# Shaping a minibinder against a Corynebacterium YdhG-like protein

The surface this binder covers runs from a cluster of positive charges near the target's N-terminus, across a short strand and an aromatic turn, to neighbouring loops of mixed charge. The target is a YdhG-like domain-containing protein from Corynebacterium, and the binder is a 75-residue miniprotein. All structures and changes in binding described here are computed, with nothing measured in a laboratory.

Target sequence: MAARRTPEQKVADNLAMAREKMDSWPTPYPEVARQLHEAVMAVDDGLQARLWYGGVGYARSHSDPVLLFYRVDEDLMSVGVTERSNITAEGPSQLTEAAWYLHAEQAPVTDATIEHVQAIVRRAGDDVRIP

Starting binder: QSFLNFYPNDPEFRKLVFELFDSAKEKGKLKELINLMYKSGRVGPDEPLDEDDILDRLLDNFTESEIEEMLKRIQ

Structure prediction before any mutation:
């Protein structure tokens, strides 16, 4: 019957590959990444994770552009939003605050860190098109 | 509301995307088209992409000029 994967299977496979990537990172980042994933999904359980430029990206569907990502290089995690997100410049500077470094010495990261990530997810996911 | 998603609903853009997809499919070049999509930088080199998703990804992730360039390359 199913020679092709269903959309649901693709989403699950993409998540499994993303989880495998998270598990490949040096300690404490596998646990930090799982914590971040839960935080993202708690804000918007419609977001879908996949591999993206050596890390994990989140998009509104498996075929939509990545809006938010994180990646570990050596001992540092980068968390960021892409140009496809709704985050814009605030204040007089024309630069958009779009990327942050998370240097985690141990897991779990703080509640304040999680709340900050969730605020970024809310801002990145706002749809500027009329519903 | 300055950030309306223009490309998916623009009939001329959609016409170009369908022309690219149909041409690649007719010529047996869907794998070549996928390779071009990865080379564009609009699809990450480790992102999963299969043939079922080509049309949607072209519509949602690519600019008109990128579509035109790929159309030239497929021909």
């Amino acid at each position: 019957m199913a020679a092709r994967r269903t959309p649901e299977q693709k989403v699950a496979d993409n998540l499994a590959m993303a989880r495998e990537k998270m598990d490949s990172w040096p300690t404490p980042y596998p646990e930090v990444a799982r914590q971040l994933h839960e935080a993202v999904m708690a804000v918007d359980d419609g977001l879908q994770a996949r591999l993206w430029y050596g890390g994990v990206g989140y998009a509104r569907s498996h075929s939509d552009p990545v809006l938010l990502f994180y990646r570990v290089d050596e001992d540092l995690m980068s968390v960021g939003v892409t140009e496809r997100s709704n985050i814009t410049a605030e204040g007089p500077s024309q630069l958009t605050e779009a990327a942050w470094y998370l240097h985690a010495e141990q897991a779990p990261v703080t509640d304040a860190t999680i709340e900050h990530v969730q605020a970024i997810v809310r801002r990145a996911g706002d749809d500027v098109r009329i519903p | 509301q300055s950030f309306l998603n223009f490309y998916p609903n623009d009939p001329e853009f959609r016409k170009l995307v369908f022309e690219l997809f149909d041409s690649a499919k007719e010529k047996g070049k869907l794998k070549e088209l996928i390779n071009l999509m990865y080379k564009s930088g609009r699809v990450g080199p480790d992102e999963p992409l299969d043939e079922d998703d080509i049309l949607d990804r072209l519509l949602d992730n690519f600019t008109e000029s990128e579509i035109e360039e790929m159309l030239k390359r497929i021909q």

Binder residues 41 to 50 form a central loop that lies along target residues Arg50 to Gly54. The binder's third helix follows, reaching target Lys10, His62 to Pro65, and Arg84. Each mutant is compared with the parent, the best design so far, and its swaps are carried forward only if it ranks higher.

## The central loop and third helix

What happens with tyrosine in place of Leu4, serine in place of Gly44, threonine in place of Glu47 and asparagine in place of Asp60?

Predicted affinity is far higher, and this mutant becomes the parent. Where glycine only grazed the target's Tyr53, Ser44 rests against Trp52 and Tyr53 and hydrogen-bonds to the Tyr53 backbone. Thr47 gives up a salt bridge to target Arg50 but gains a bond to the Leu51 backbone. Asn60 replaces a like-charge encounter with target Asp64 by hydrogen bonds to it and Ser63, while Tyr4 makes no lasting contact. Better backbone pairing and less repulsion probably both help, though no swap is tested alone.

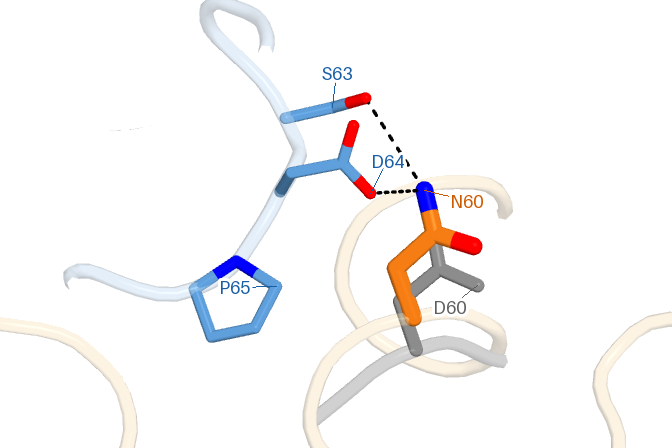
Asparagine in place of Asp60 near target Ser63, Asp64 and Pro65, with the old side chain gray, the new one orange and target residues blue. Each close-up shows one of several predicted models, with close polar atoms joined by dashes; the text counts only contacts that most of the models share.

How does the binder fare with tryptophan in place of both Tyr7 and Tyr38, isoleucine in place of Thr47 and lysine in place of Asn61?

It ranks far lower, and its position on the target cannot be predicted reliably. In the parent, Thr47 and Asn61 bond to the target backbone at Leu51 and Ser63. Isoleucine has no hydroxyl and lysine no amide to offer there, but the cause remains uncertain.

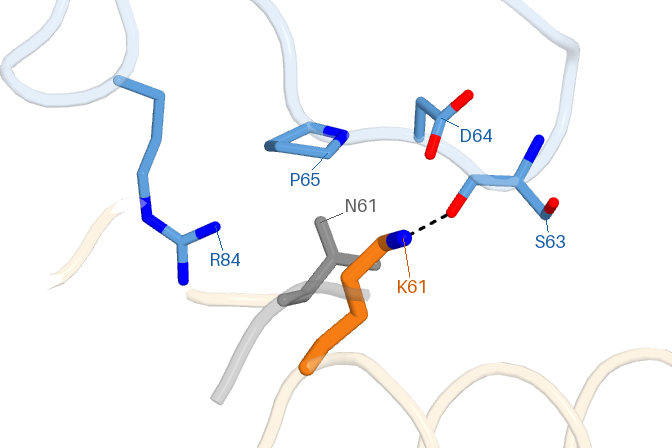
Lysine in place of Asn61, with target Ser63, Asp64, Pro65 and Arg84.

What about tyrosine in place of Thr47 and glutamate in place of Asp52?

Computed binding goes down. Tyr47 lies against target Met17, abandoning threonine's contacts with Arg50 and Leu51. Glu52 preserves the salt bridges to target Arg4 and Lys10, so suspicion falls more on the ring, which may be too large to sit along the strand.

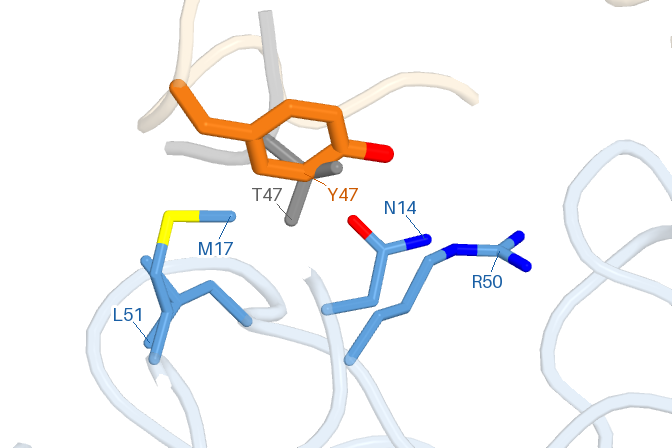
Tyrosine in place of Thr47, with target Asn14, Met17, Arg50 and Leu51.

## The N-terminal segment and central loop

What follows from histidine in place of Phe6 and alanine in place of Asp50?

The mutant underperforms badly in silico. Phe6 leaned on target Arg84, whereas histidine finds no regular partner, and Ala50 cannot keep the salt bridge to target Arg5. The binder's Asp52 switches from target Arg4 and Lys10 to Arg5. Either swap, or this reshuffling of charges, could be responsible.

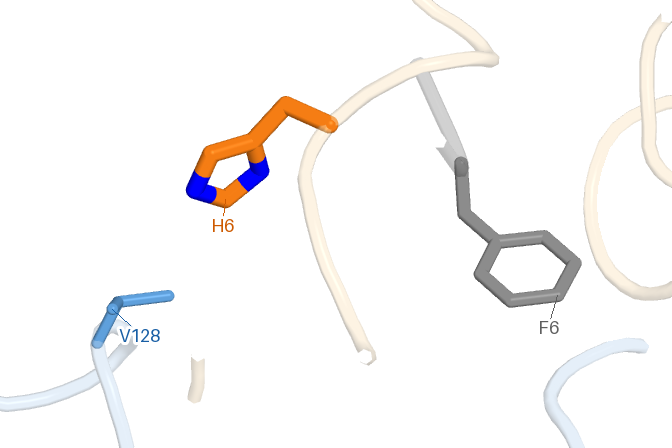
Histidine in place of Phe6, with target Val128 drawn and the old binder laid onto the new pose.

And with isoleucine in place of Tyr7, arginine in place of Tyr38, asparagine in place of Asp46 and glycine in place of Asp52?

Predicted affinity is much lower, with no dependable model of the complex. Asp46 bonded to the target backbone at Tyr53 and Gly54, and Asp52 paired with target Arg4 and Lys10. Removing two acids and adding a base plausibly suits this positive surface poorly.

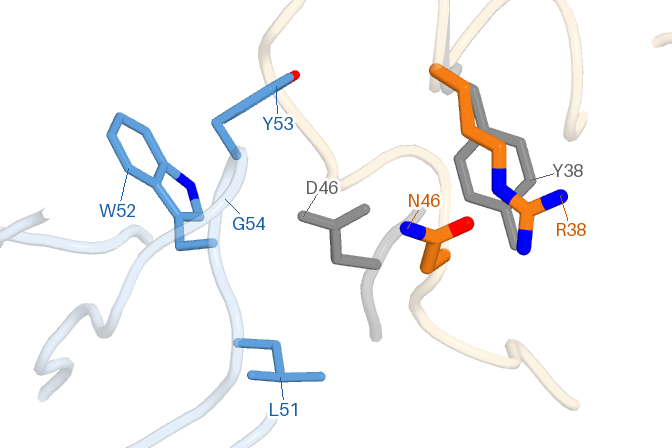
Asparagine in place of Asp46 and arginine in place of Tyr38, laid onto the parent's pose beside target Leu51 to Gly54.

Where does the binder stand with tryptophan in place of Arg42, glycine in place of Ser44, leucine in place of Asp46 and serine in place of Asn61?

It ranks well below the parent, and no trustworthy pose emerges. The original residues supplied a salt bridge to target Glu83 and backbone bonds at Tyr53, Gly54 and Ser63. With so many polar contacts disturbed together, none can be singled out.

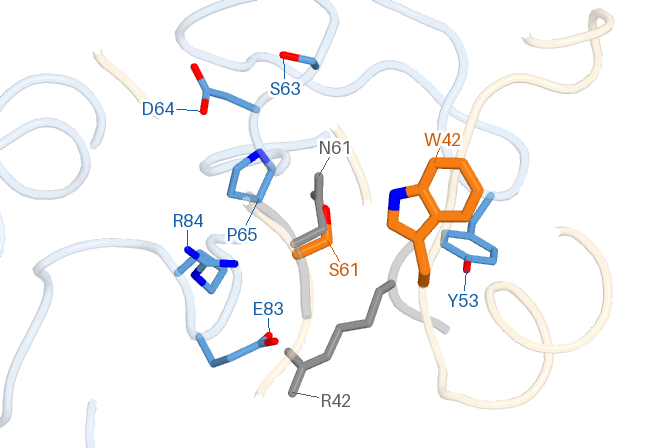
Serine in place of Asn61 and tryptophan in place of Arg42, laid onto the parent's pose near target Tyr53, Ser63 to Pro65, Glu83 and Arg84.

What comes of tyrosine in place of both Phe6 and Arg42, glycine in place of Thr47 and histidine in place of Asp56?

Computed binding drops sharply, and the docking is too uncertain to read. Tyrosine lacks the charge that paired Arg42 with target Glu83, and glycine removes the side chain that lay on target Arg50. Both are possible causes, as are the other swaps.

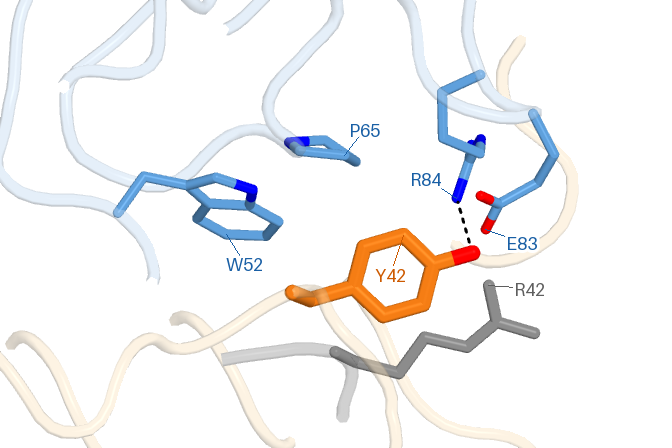
Tyrosine in place of Arg42, with target Trp52, Pro65, Glu83 and Arg84.

What is the effect of aspartate in place of Ser44 and valine in place of Thr47?

Predicted affinity falls a long way. Asp44 keeps serine's contacts, but Val47, shaped like threonine without the hydroxyl, touches target Leu51 without bonding to its backbone. The binder's Asp46 also loses its bonds to target Tyr53 and Gly54, perhaps unsettled by a second acid so close. The loop seems to depend on precise hydrogen bonding as well as shape.

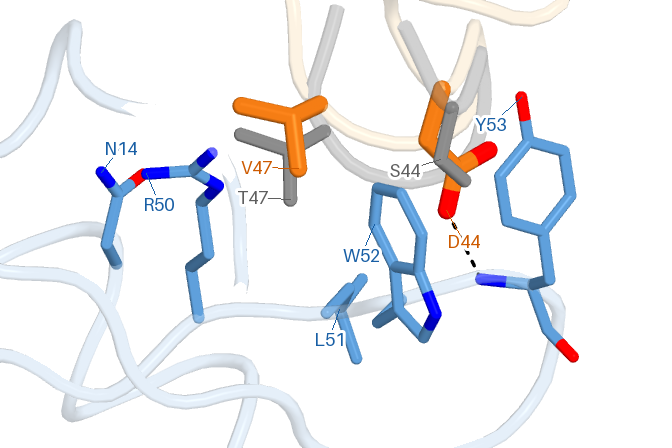
Aspartate in place of Ser44 and valine in place of Thr47, with target Asn14 and Arg50 to Tyr53.

How do valine in place of Phe6 and leucine in place of Arg42 compare?

This pair ranks far lower. Val6 no longer reaches target Arg84, and Leu42 settles against that arginine instead of pairing with Glu83. The binder shifts, losing hydrogen bonds to target Tyr53, His62 and Asp64, which suggests that one or both original side chains help to position it.

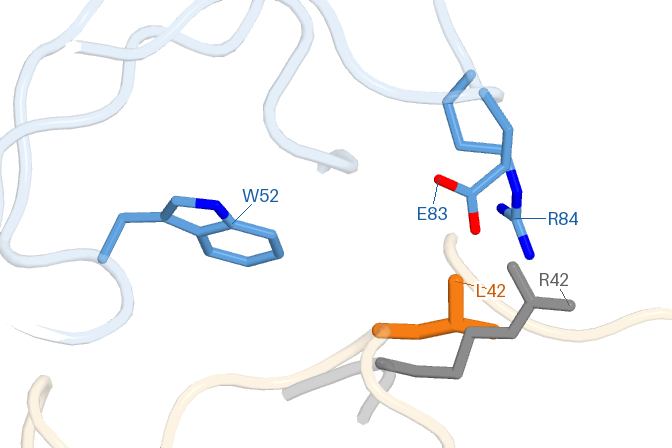
Leucine in place of Arg42, with target Trp52, Glu83 and Arg84.

## Charges along the helix and loop

What happens with valine in place of Arg57 and lysine in place of Asn60?

The mutant outperforms the parent in silico and takes over that role. Val57 still touches target Ser63 but no longer holds a positive charge near target Arg50. Lys60 keeps a hydrogen bond to Ser63 and forms a salt bridge with target Asp64, while the binder's Asp56 gains a bond to Ser63. Better-matched charges are the likely reason, with the credit undivided between the swaps.

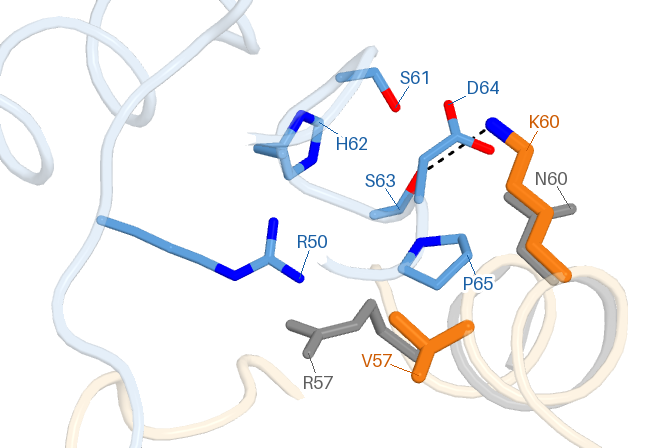
Lysine in place of Asn60 and valine in place of Arg57, with target Arg50 and Ser61 to Pro65.

What about tryptophan in place of Tyr7, lysine in place of Arg42, serine in place of Asp50 and arginine in place of Lys60?

Computed binding is essentially unchanged, so the parent stays. Arg60 retains the bridge to target Asp64, and Trp7 loses only a glancing contact with Pro131. Lys42 and Ser50 give up salt bridges to target Glu83, Arg5 and Lys10. The contacts do not explain this tolerance, but those bridges appear not to be indispensable.

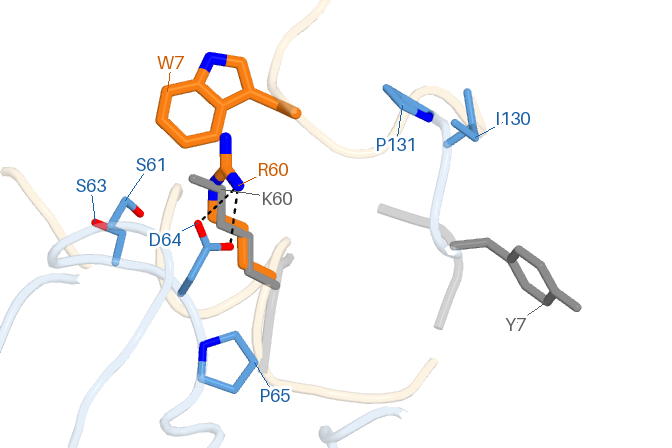
Arginine in place of Lys60 and tryptophan in place of Tyr7, with target Ser61, Ser63 to Pro65, Ile130 and Pro131.

How does the binder respond to asparagine in place of Arg42 and histidine in place of Asp53?

Predicted affinity is far lower. Asn42 loses the pairing with target Glu83. His53 rests against target His62, giving up aspartate's hydrogen bond to it and the salt bridge to Lys10. Since the Glu83 bridge was just lost without apparent cost, the missing acid, or the loss of any positive charge at 42, may matter more.

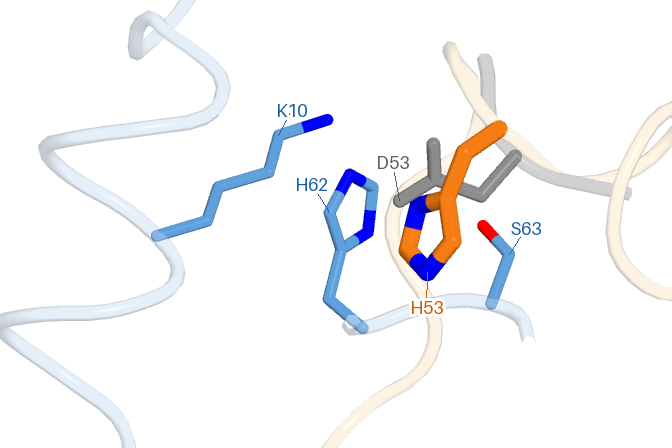
Histidine in place of Asp53, with target Lys10, His62 and Ser63.

And glutamate in place of both Ser2 and Thr47, valine in place of Tyr38 and alanine in place of Pro45?

The mutant ranks lower. Glu47 recovers the starting salt bridge to target Arg50 and bonds to Trp52, but forfeits the Leu51 backbone bond, and the binder shifts. The other swapped positions had little or no target contact. Backbone pairing may be worth more here than a charge pair, although losing proline could also loosen the loop.

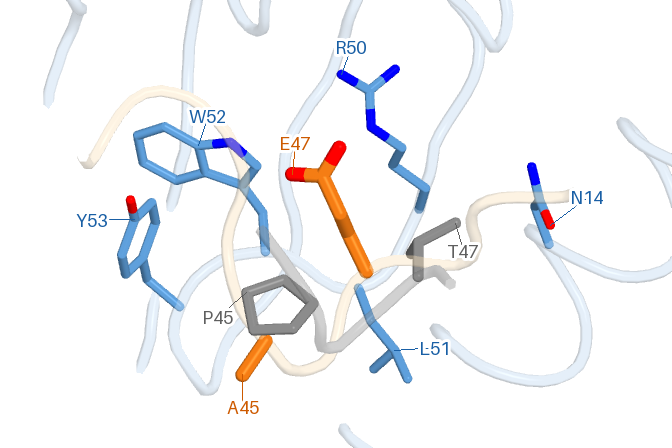
Glutamate in place of Thr47 and alanine in place of Pro45, with target Asn14 and Arg50 to Tyr53.

What results from phenylalanine in place of Arg42 and glutamine in place of Asp52?

Computed binding goes down steeply. Phe42 leaves target Glu83 for Asp64, Pro65 and Arg84, and in the altered pose the binder's Gly41 and Val43 lose their backbone bonds to target Tyr53. Neutral Gln52 only brushes target Lys10. The new packing apparently cannot replace these polar contacts.

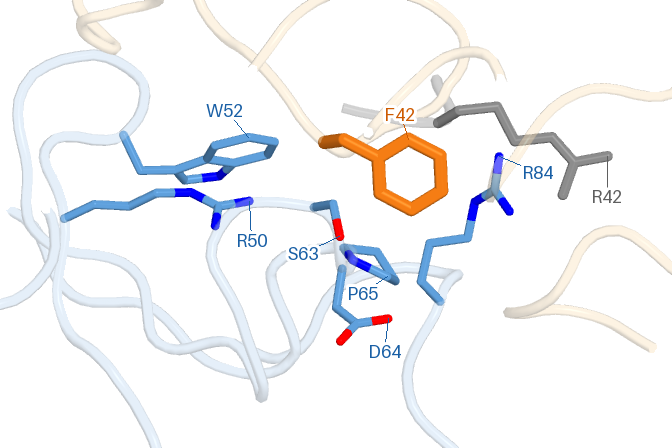
Phenylalanine in place of Arg42, with the old binder laid onto the new pose near target Arg50, Trp52, Ser63 to Pro65 and Arg84.

## Around the target's Tyr53 and Ser63

What do phenylalanine in place of Tyr7, histidine in place of Val43, glutamine in place of Asp56 and asparagine in place of Lys60 do?

They underperform by a wide margin in silico. His43 loses valine's backbone bond to target Tyr53, and Gln56 no longer bonds to target Ser63. Asn60 exchanges the Asp64 salt bridge for hydrogen bonds. Asparagine served there in the previous parent, so it is unlikely to explain the whole decline.

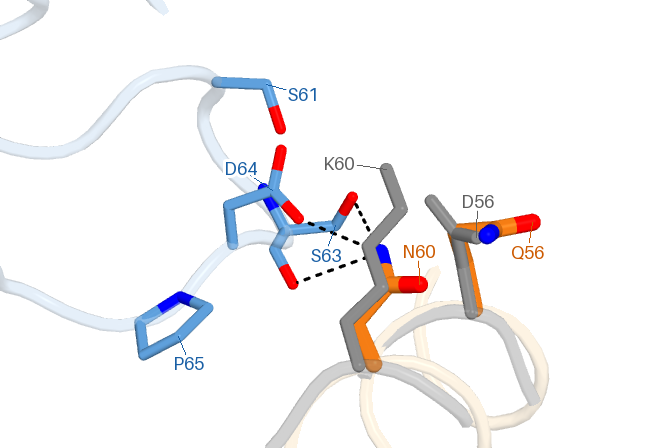
Asparagine in place of Lys60 and glutamine in place of Asp56, with target Ser61 and Ser63 to Pro65.

What happens with tyrosine in place of both Phe6 and Asp52, lysine in place of Tyr7 and tryptophan in place of Ser44?

Predicted affinity is much lower. Tyr6 still meets target Arg84, but Tyr52 trades the Lys10 salt bridge for packing against target Arg4. Trp44 touches target Trp52 and Tyr53 without serine's hydrogen bond, and the binder moves, losing Val43's bond too. Bulk at 44 may push the loop out of place.

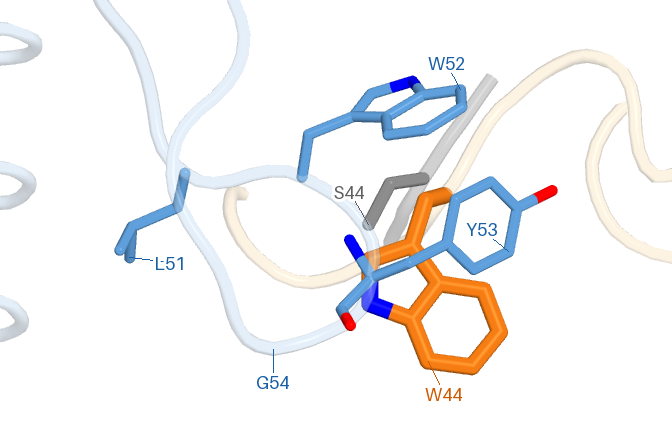
Tryptophan in place of Ser44, with target Leu51 to Gly54.

How about glutamate in place of Ser2, leucine in place of Phe3, serine in place of Asp52 and aspartate in place of Asn61?

This mutant ranks far below the parent. Positions 2 and 3 stay clear of the target, and Ser52 reduces the salt bridge with target Lys10 to a hydrogen bond. Asp61 gains a bridge to target Arg84 but loses the Ser63 backbone bond, probably because it lacks asparagine's hydrogen-donating amide.

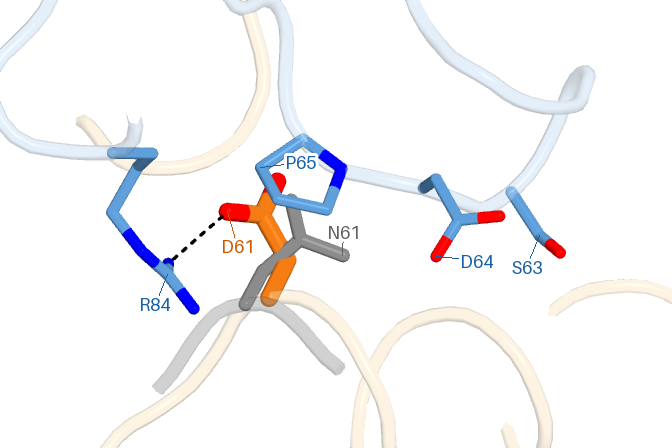
Aspartate in place of Asn61, with target Ser63, Asp64, Pro65 and Arg84.

What follows from aspartate in place of Tyr7, lysine in place of both Arg42 and Ser44, and serine in place of Asp53?

Computed binding is far weaker, and the complex cannot be modelled with confidence. Lys42 was tolerated in another combination. Likelier causes are a long, charged side chain where serine fitted against target Trp52 and Tyr53, and the loss of the acid facing target Lys10.

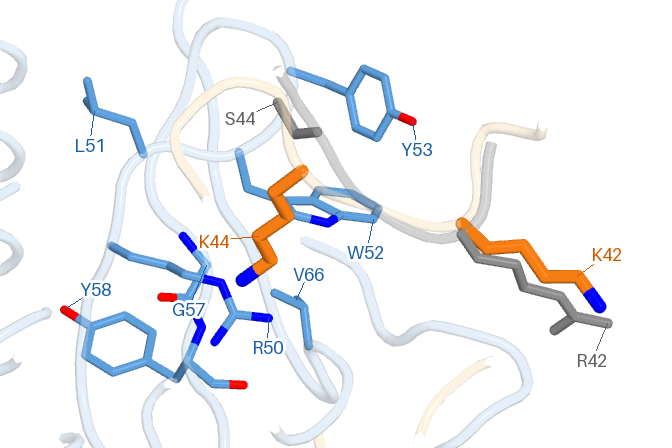
Lysine in place of both Ser44 and Arg42, laid onto the parent's pose near target Arg50 to Tyr53, Gly57, Tyr58 and Val66.

## What the target wants

The best design carries Tyr4, Ser44, Thr47, Val57 and Lys60. Its interface is modelled with confidence, and its predicted affinity is far higher than that of the starting binder.

Final binder: QSFYNFYPNDPEFRKLVFELFDSAKEKGKLKELINLMYKSGRVSPDTPLDEDDILDVLLKNFTESEIEEMLKRIQ

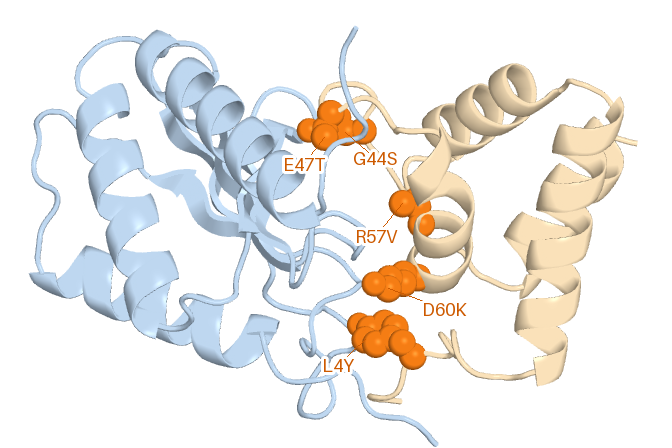
The final complex, with the target pale blue, the binder pale orange and side chains that differ from the start as orange spheres.

Because swaps always come in groups, preferences at single positions are inferences. The predictions favor a central loop that hydrogen-bonds closely to the target backbone from Leu51 to Gly54, using the main chain of Gly41 and Val43 together with small polar residues: Ser44, Asp46 and Thr47. Beside it, they favor a positive residue at 42, near target Glu83, and Phe6 against target Arg84.

On the third helix, the favored pattern is acids at 52 and 53 for target Lys10, a neutral residue at 57 near target Arg50, lysine or arginine at 60 for target Asp64, and asparagine at 61 for the target's Ser63 backbone. The binder's Asp50 looks more negotiable. The predictions argue against bulky or hydrophobic replacements in the central loop, neutralizing the acids at 52 and 53, and buying a new salt bridge at the price of a hydrogen bond to the target's backbone.